The starting design is a 64-residue minibinder whose two helices lie across a partly helical, partly looped face of its target, tetrahydromethanopterin S-methyltransferase from Methanosarcinaceae. Nothing here is measured: the structures are modelled, and every effect on binding is judged from the predicted interface.

Target sequence: MGWPVISGDYIVGDPKSPVAVVTLASDYQSLNLKNYAICGTCFTENFGIEKVIVNVLSNPRISCLVVCGQESDHFAGQSLLALAENGVSAFGGSKRIIGSEGVIPYLDDIPATAISRFLREIEVIDLVGTTDPAVIQQAIDSCSRKERGEAPELSMPEINEHSWKKYEPEVKKNIMSKIKKG

Starting binder: MISKEEFEEIVEKEIDEIFDAYDEFYEANKKNHYSREVADELFLDDLRKLEEFVEKYIEEEKKQ

Backbone model:
Amino acid sequence: MGWPVISGDYIVGDPKSPVAVVTLASDYQSLNLKNYAICGTCFTENFGIEKVIVNVLSNPRISCLVVCGQESDHFAGQSLLALAENGVSAFGGSKRIIGSEGVIPYLDDIPATAISRFLREIEVIDLVGTTDPAVIQQAIDSCSRKERGEAPELSMPEINEHSWKKYEPEVKKNIMSKIKKG
Amino acid sequence: MISKEEFEEIVEKEIDEIFDAYDEFYEANKKNHYSREVADELFLDDLRKLEEFVEKYIEEEKKQ
């Protein structure tokens, strides 16, 4: 039974650490960070975020997610922060991140219960745009001292990939409405 | 400057083409260990560029 569950662009530190780190578009190896469970990139406002959620939740010791580094071209950092602040809308049977500036900010590859667990169990720390290792490390160390209040759920969320074709009507509607209002 | 109706037709066709290209790429590669992330980034780049194209048209229309 291995952790992390989903492969990606990351490095494992101390799996017993309560802190996960997302460096967005920045190279985490050059930051020389310590005392984290997992540290990796996240480029997209959909699948990238879904992978983060699954890997974070599959380690029950993790309670804190530090989001740092250079923002991705697709607003993955902004979308993670919006998720933590607002959750998702269930409009039209899709789980759209409320307040995301991404084009396709849907978390439909993971179950709604995984998103609810993430929002309930994980504190998200906003350091989007921060590349100073000392500032990031201070946030990691601060999160490491916090006690988890409630026992985490032990179930492991599944990820079921699908094509984005189903989003075409809504994306088309949103873009076309901008032209008509313009 | 082209009319709003003509612009709408162009944009709608571009959206259709972008989604069709992505769906073809996804179907062709889901069985071949190819990174989903690379395909997603290329697709999102196309959609982002289209949104910028729409924004530029709207800004130019306001100058009329």

Binder helix 1 follows a helical stretch of the target. Its F7, V11, I15 and F19 meet a largely nonpolar strip that includes the target's I179, M176, I175, V171 and W164, while its E12, D16 and D20 pair with target lysines K172 and K165. Helix 2 rests mostly against loops, with binder L44 and L47 touching target I104, and binder D40, F43 and L44 gathered around target W164. This is our first working design, and each variant is built on and compared with the working design of the moment.

Introduced into the binder, E37->R gives a predicted affinity that is severely compromised. E37, on helix 2, forms a salt bridge with target K51, and with arginine there the complex can no longer be modelled reliably. Reversing the charge probably turns an attraction into a repulsion. We keep the starting design.

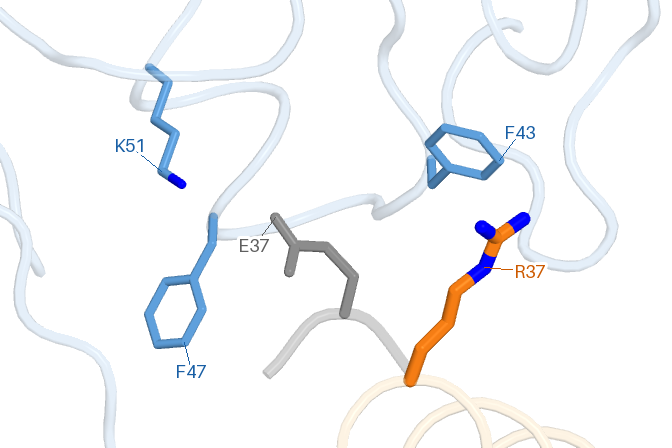
Binder E37->R near target F43, F47 and K51, with the old side chain gray, the new one orange and target residues blue, as in all the close-ups. Here and below, any dashes link polar atoms that lie close in one sampled model; the text counts only contacts that most of the models share.

E37->Q, E41->F and D45->A, when placed together in helix 2, shift predicted binding unfavorably. The original acids pair with target K51, touch target F43 and hydrogen-bond to target H74, respectively. In the variant the binder changes position: Q37 has no consistent partner, F41 lies against target V5 and I159, and A45 only grazes the surface. Removing polar anchors may let the helix wander, though we cannot blame any one mutation.

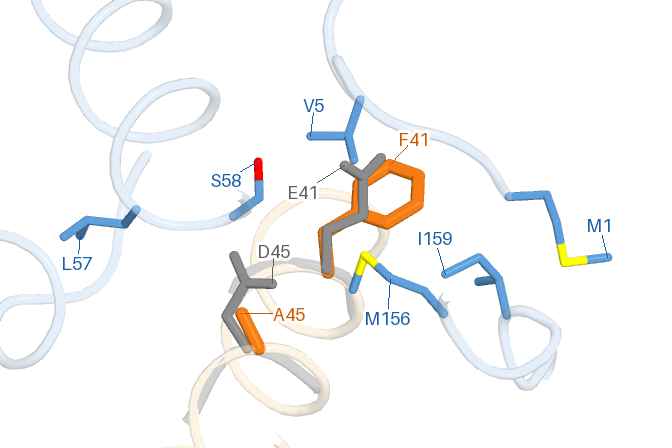
Binder E41->F and D45->A, with the old binder overlaid on the new pose, among target M1, V5, L57, S58, M156 and I159.

For V11->L, I15->V and R36->L together, the predicted effect on binding is unfavorable. On helix 1, L11 keeps valine's contacts with target M176 and I179, but the shorter V15 no longer reaches target I175. On helix 2, R36 gives up salt bridges to target D109 and E161 for a leucine resting against target I159 and N160. Either the lost packing or the lost charge could account for the decline.

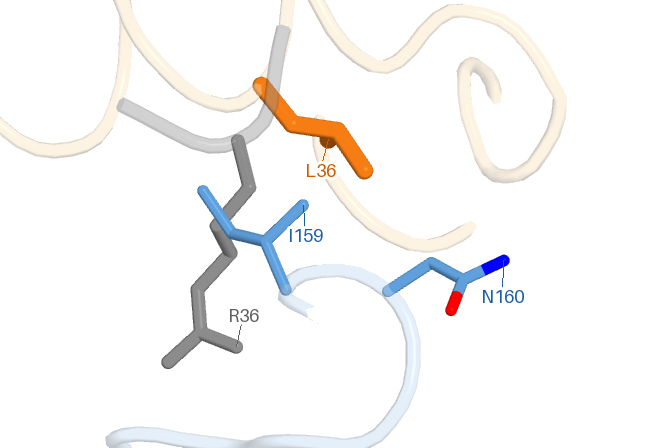
Binder R36->L beside target I159 and N160, with the old binder overlaid on the new pose.

D40->H in the binder is expected to raise affinity for the target. Aspartate at this helix 2 position simply leans against target W164. Histidine keeps that contact and adds hydrogen bonds to target N160 and the backbone of target H162, while binder Y22, Y26 and R36 gain backbone hydrogen bonds to the same loop. A ring that can both pack and donate a hydrogen bond seems well suited here. This variant becomes the working design.

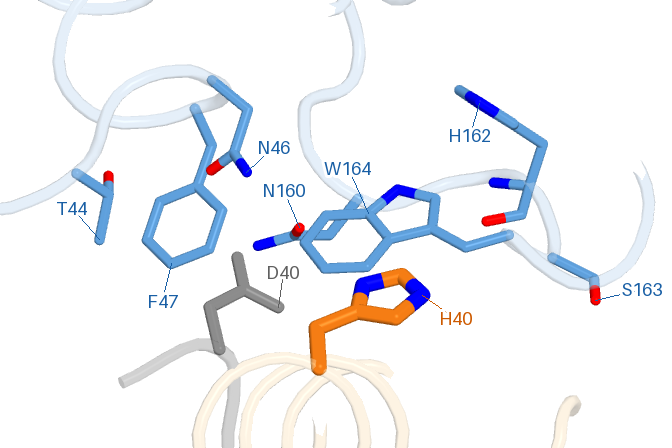
Binder D40->H among target T44, N46, F47, N160, H162, S163 and W164.

The binder is next changed by D16->S and F43->L, and what follows for predicted binding is enhancement. On helix 1, D16 pairs with target K172 but also sits near the like charge of target E168. Serine hydrogen-bonds to K172 and presumably avoids that repulsion, although binder E12 loses its own salt bridge to the lysine. On helix 2, L43 touches target I104 and W164 just as phenylalanine does. The two mutations share the credit, and both enter the working design.

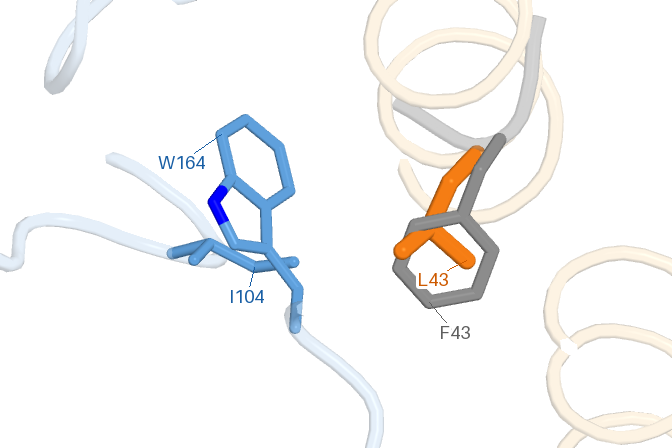
Binder F43->L against target I104 and W164.

Introduced together, Y26->L and E51->I give a predicted affinity that is compromised. Y26, on helix 1, rests against target S163 and hydrogen-bonds to its backbone, whereas leucine makes no lasting contact. I51, on helix 2, still meets target V103 and I175 but cannot replace glutamate's salt bridge to target K178. Both original side chains combine packing with a polar tip, which a purely nonpolar residue cannot offer.

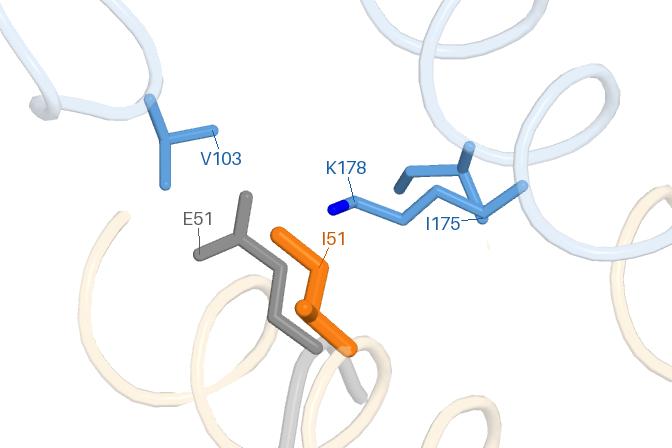
Binder E51->I near target V103, I175 and K178.

D20->W, E37->H and V54->W, when placed in the working design, shift predicted binding very unfavorably. W20 finds no stable partner where aspartate pairs with target K165. H37 touches target F47 and hydrogen-bonds to target E161, but the bridge to target K51 is gone. W54, late in helix 2, adds target K178 to valine's contact with I179, while binder K4 loses I179. The added contacts apparently do not repay the lost charge pairs.

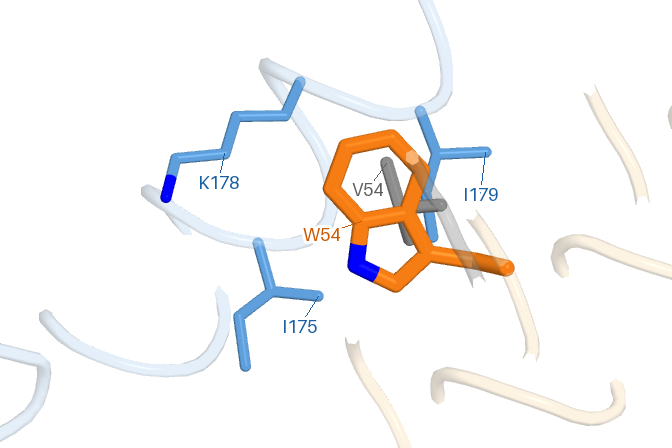
Binder V54->W beside target I175, K178 and I179.

For Y26->K, D45->Q and E51->W, the predicted effect is strongly unfavorable. K26 hydrogen-bonds to the backbone of target H162 but loses tyrosine's hold on target S163. Q45 merely brushes target H74, to which aspartate hydrogen-bonds. W51 lies against target I175 and K178, without glutamate's salt bridge or its contact with target V103. With several interactions disturbed at once, we cannot apportion the loss.

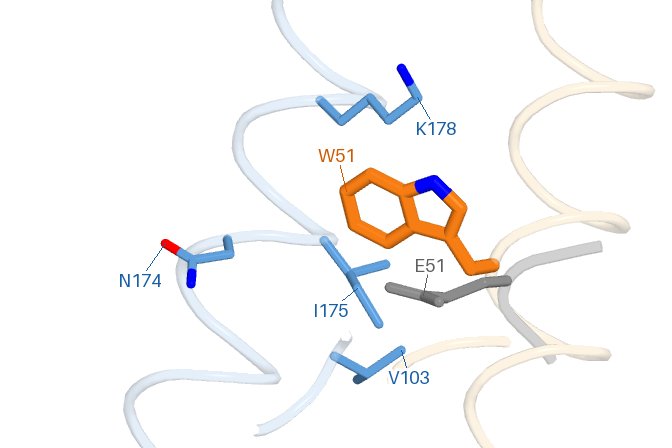
Binder E51->W near target V103, N174, I175 and K178.

E12->P in the binder is expected to lower affinity sharply. E12 lies within helix 1, against target K172 and M176, and the proline variant yields no dependable model of the complex. Proline lacks the backbone NH that a helix needs for hydrogen bonding, so it likely distorts the helix as well as removing glutamate's side chain.

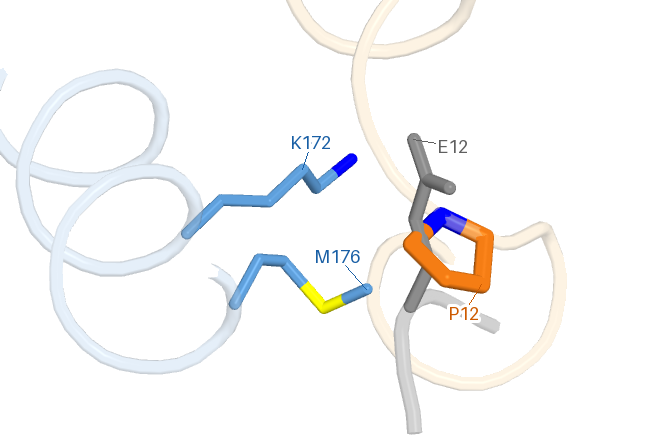
Binder E12->P near target K172 and M176, with the variant overlaid on the earlier design's pose.

The binder is changed by F7->M, Y22->H and H33->K, and predicted binding is enhanced. On helix 1, M7 retains the contact with target I179, and H22 retains both the packing against target W164 and the hydrogen bond to its backbone. Position 33, on helix 2, stays peripheral, skimming target E158 instead of E161. Elsewhere, binder F19 gains target W164 and K165, and binder S16 hydrogen-bonds to target E168, but similar gains appear in variants that fare worse. The contacts do not really explain the improvement. All three mutations join the working design.

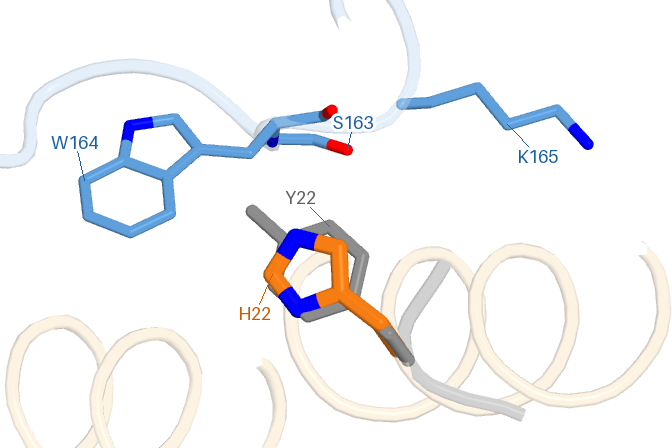
Binder Y22->H beside target S163, W164 and K165.

Introduced into helix 1, E12->L and D20->N give a predicted affinity that is badly compromised. L12 touches target K172 and M176 as glutamate does, while N20 reduces the salt bridge with target K165 to a hydrogen bond. Binder E37 also loses its bridge to target K51. Removing two negative charges beside target lysines is a plausible cause.

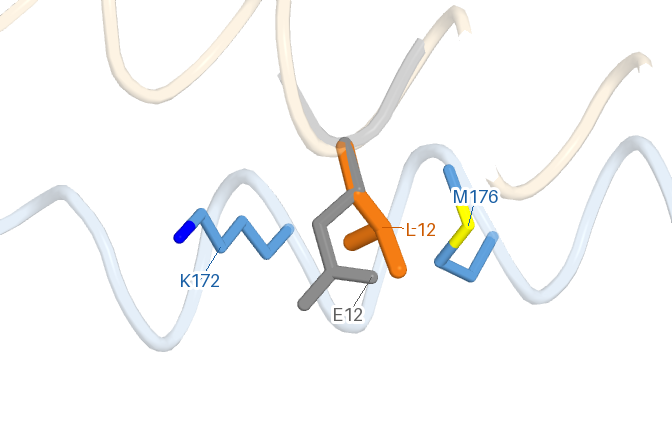
Binder E12->L against target K172 and M176.

R36->Q and V54->Y, when placed in helix 2, shift predicted binding far in the unfavorable direction. R36 hydrogen-bonds to the backbone of target N160 and pairs with target E161, whereas glutamine only touches target I159. Y54 keeps the contact with target I179 and adds a hydrogen bond to its backbone, but binder E8 and V11 lose target K180 and M176, respectively. The lost charge may matter, and the large ring may also unsettle its neighbors.

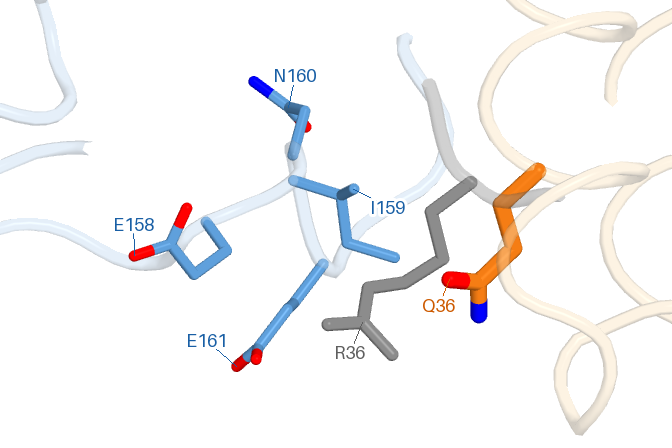
Binder R36->Q near target E158, I159, N160 and E161.

For E12->Q with E61->D, the predicted effect on binding is unfavorable. Q12 preserves the contacts with target K172 and M176. E61, near the end of helix 2, only just reaches target G182, and aspartate has no regular partner. Such small contact changes explain little, although charge at binder position 12 may help even without a direct salt bridge.

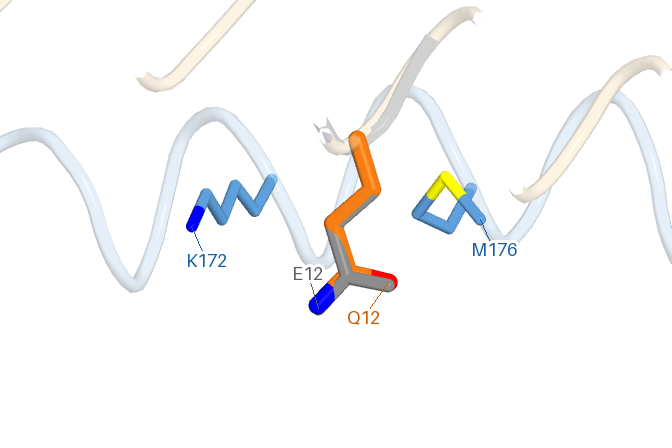
Binder E12->Q against target K172 and M176.

F19->Y and D45->N in the binder are expected to lower affinity greatly. F19 nestles among target W164, K165, Y167, E168 and V171, and tyrosine keeps all of these but Y167. N45 still hydrogen-bonds to target H74, while binder E51 slips off target V103 and I175. The added hydroxyl may fit the pocket poorly, or the charge at position 45 may matter, and this variant cannot separate the two.

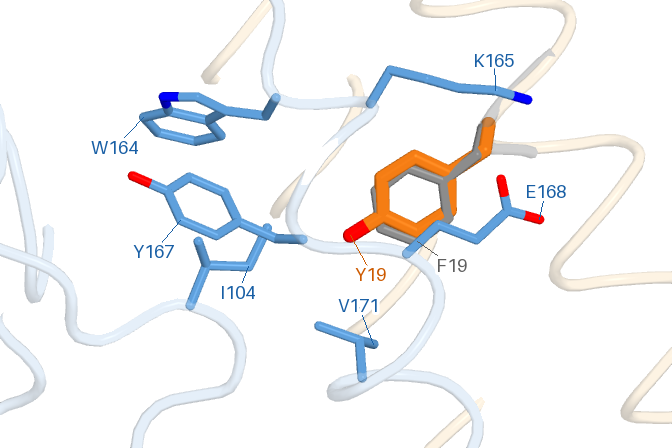
Binder F19->Y among target I104, W164, K165, Y167, E168 and V171.

The binder is changed by S16->W, and what follows for predicted binding is severe impairment. Serine hydrogen-bonds to target E168 and K172, while tryptophan makes only glancing contact with E168. Binder E12 and H22 also lose their packing against target M176 and W164, respectively. This charged spot appears to suit a small polar group much better than a bulky ring.

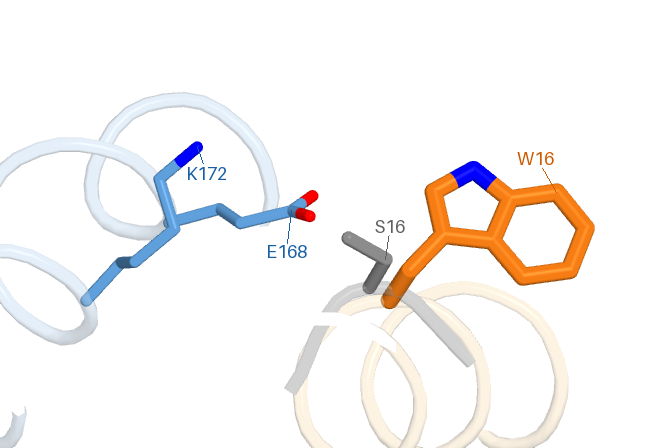
Binder S16->W near target E168 and K172.

The best design overall therefore carries F7->M, D16->S, Y22->H, H33->K, D40->H and F43->L. Its interface is modelled with confidence, and it is predicted to bind far better than the starting design.

Final binder: MISKEEMEEIVEKEISEIFDAHDEFYEANKKNKYSREVAHELLLDDLRKLEEFVEKYIEEEKKQ

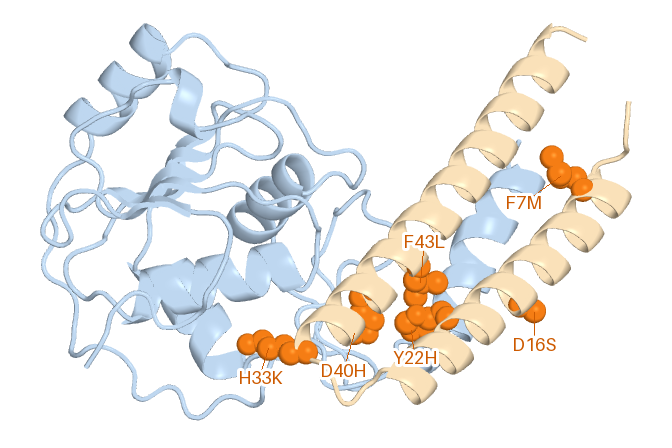
The whole final complex, with the target pale blue, the binder pale orange and the side chains that differ from the start as orange spheres.

For this target, the predictions favor a nonpolar core with well-matched polar edges. Binder M7, V11, I15 and V54 cover the strip of target I175, M176 and I179, while binder F19, L43, L44 and L47 cover the patch around target W164, V171 and I104. The target loop from N160 to W164 suits side chains that both pack and hydrogen-bond, above all histidine at binder position 40, supported by H22, Y26 and R36. Position 16 does best small and polar.

The predictions also favor keeping binder acids at 12, 20, 37 and 51, facing target lysines K172, K165, K51 and K178, and at 45, facing target H74, although most of that evidence comes from combined mutations. They argue most directly against a positive charge at binder position 37, proline at 12 and tryptophan at 16, and more tentatively against large rings at 20, 51 and 54, tyrosine at 19 and the loss of arginine at 36.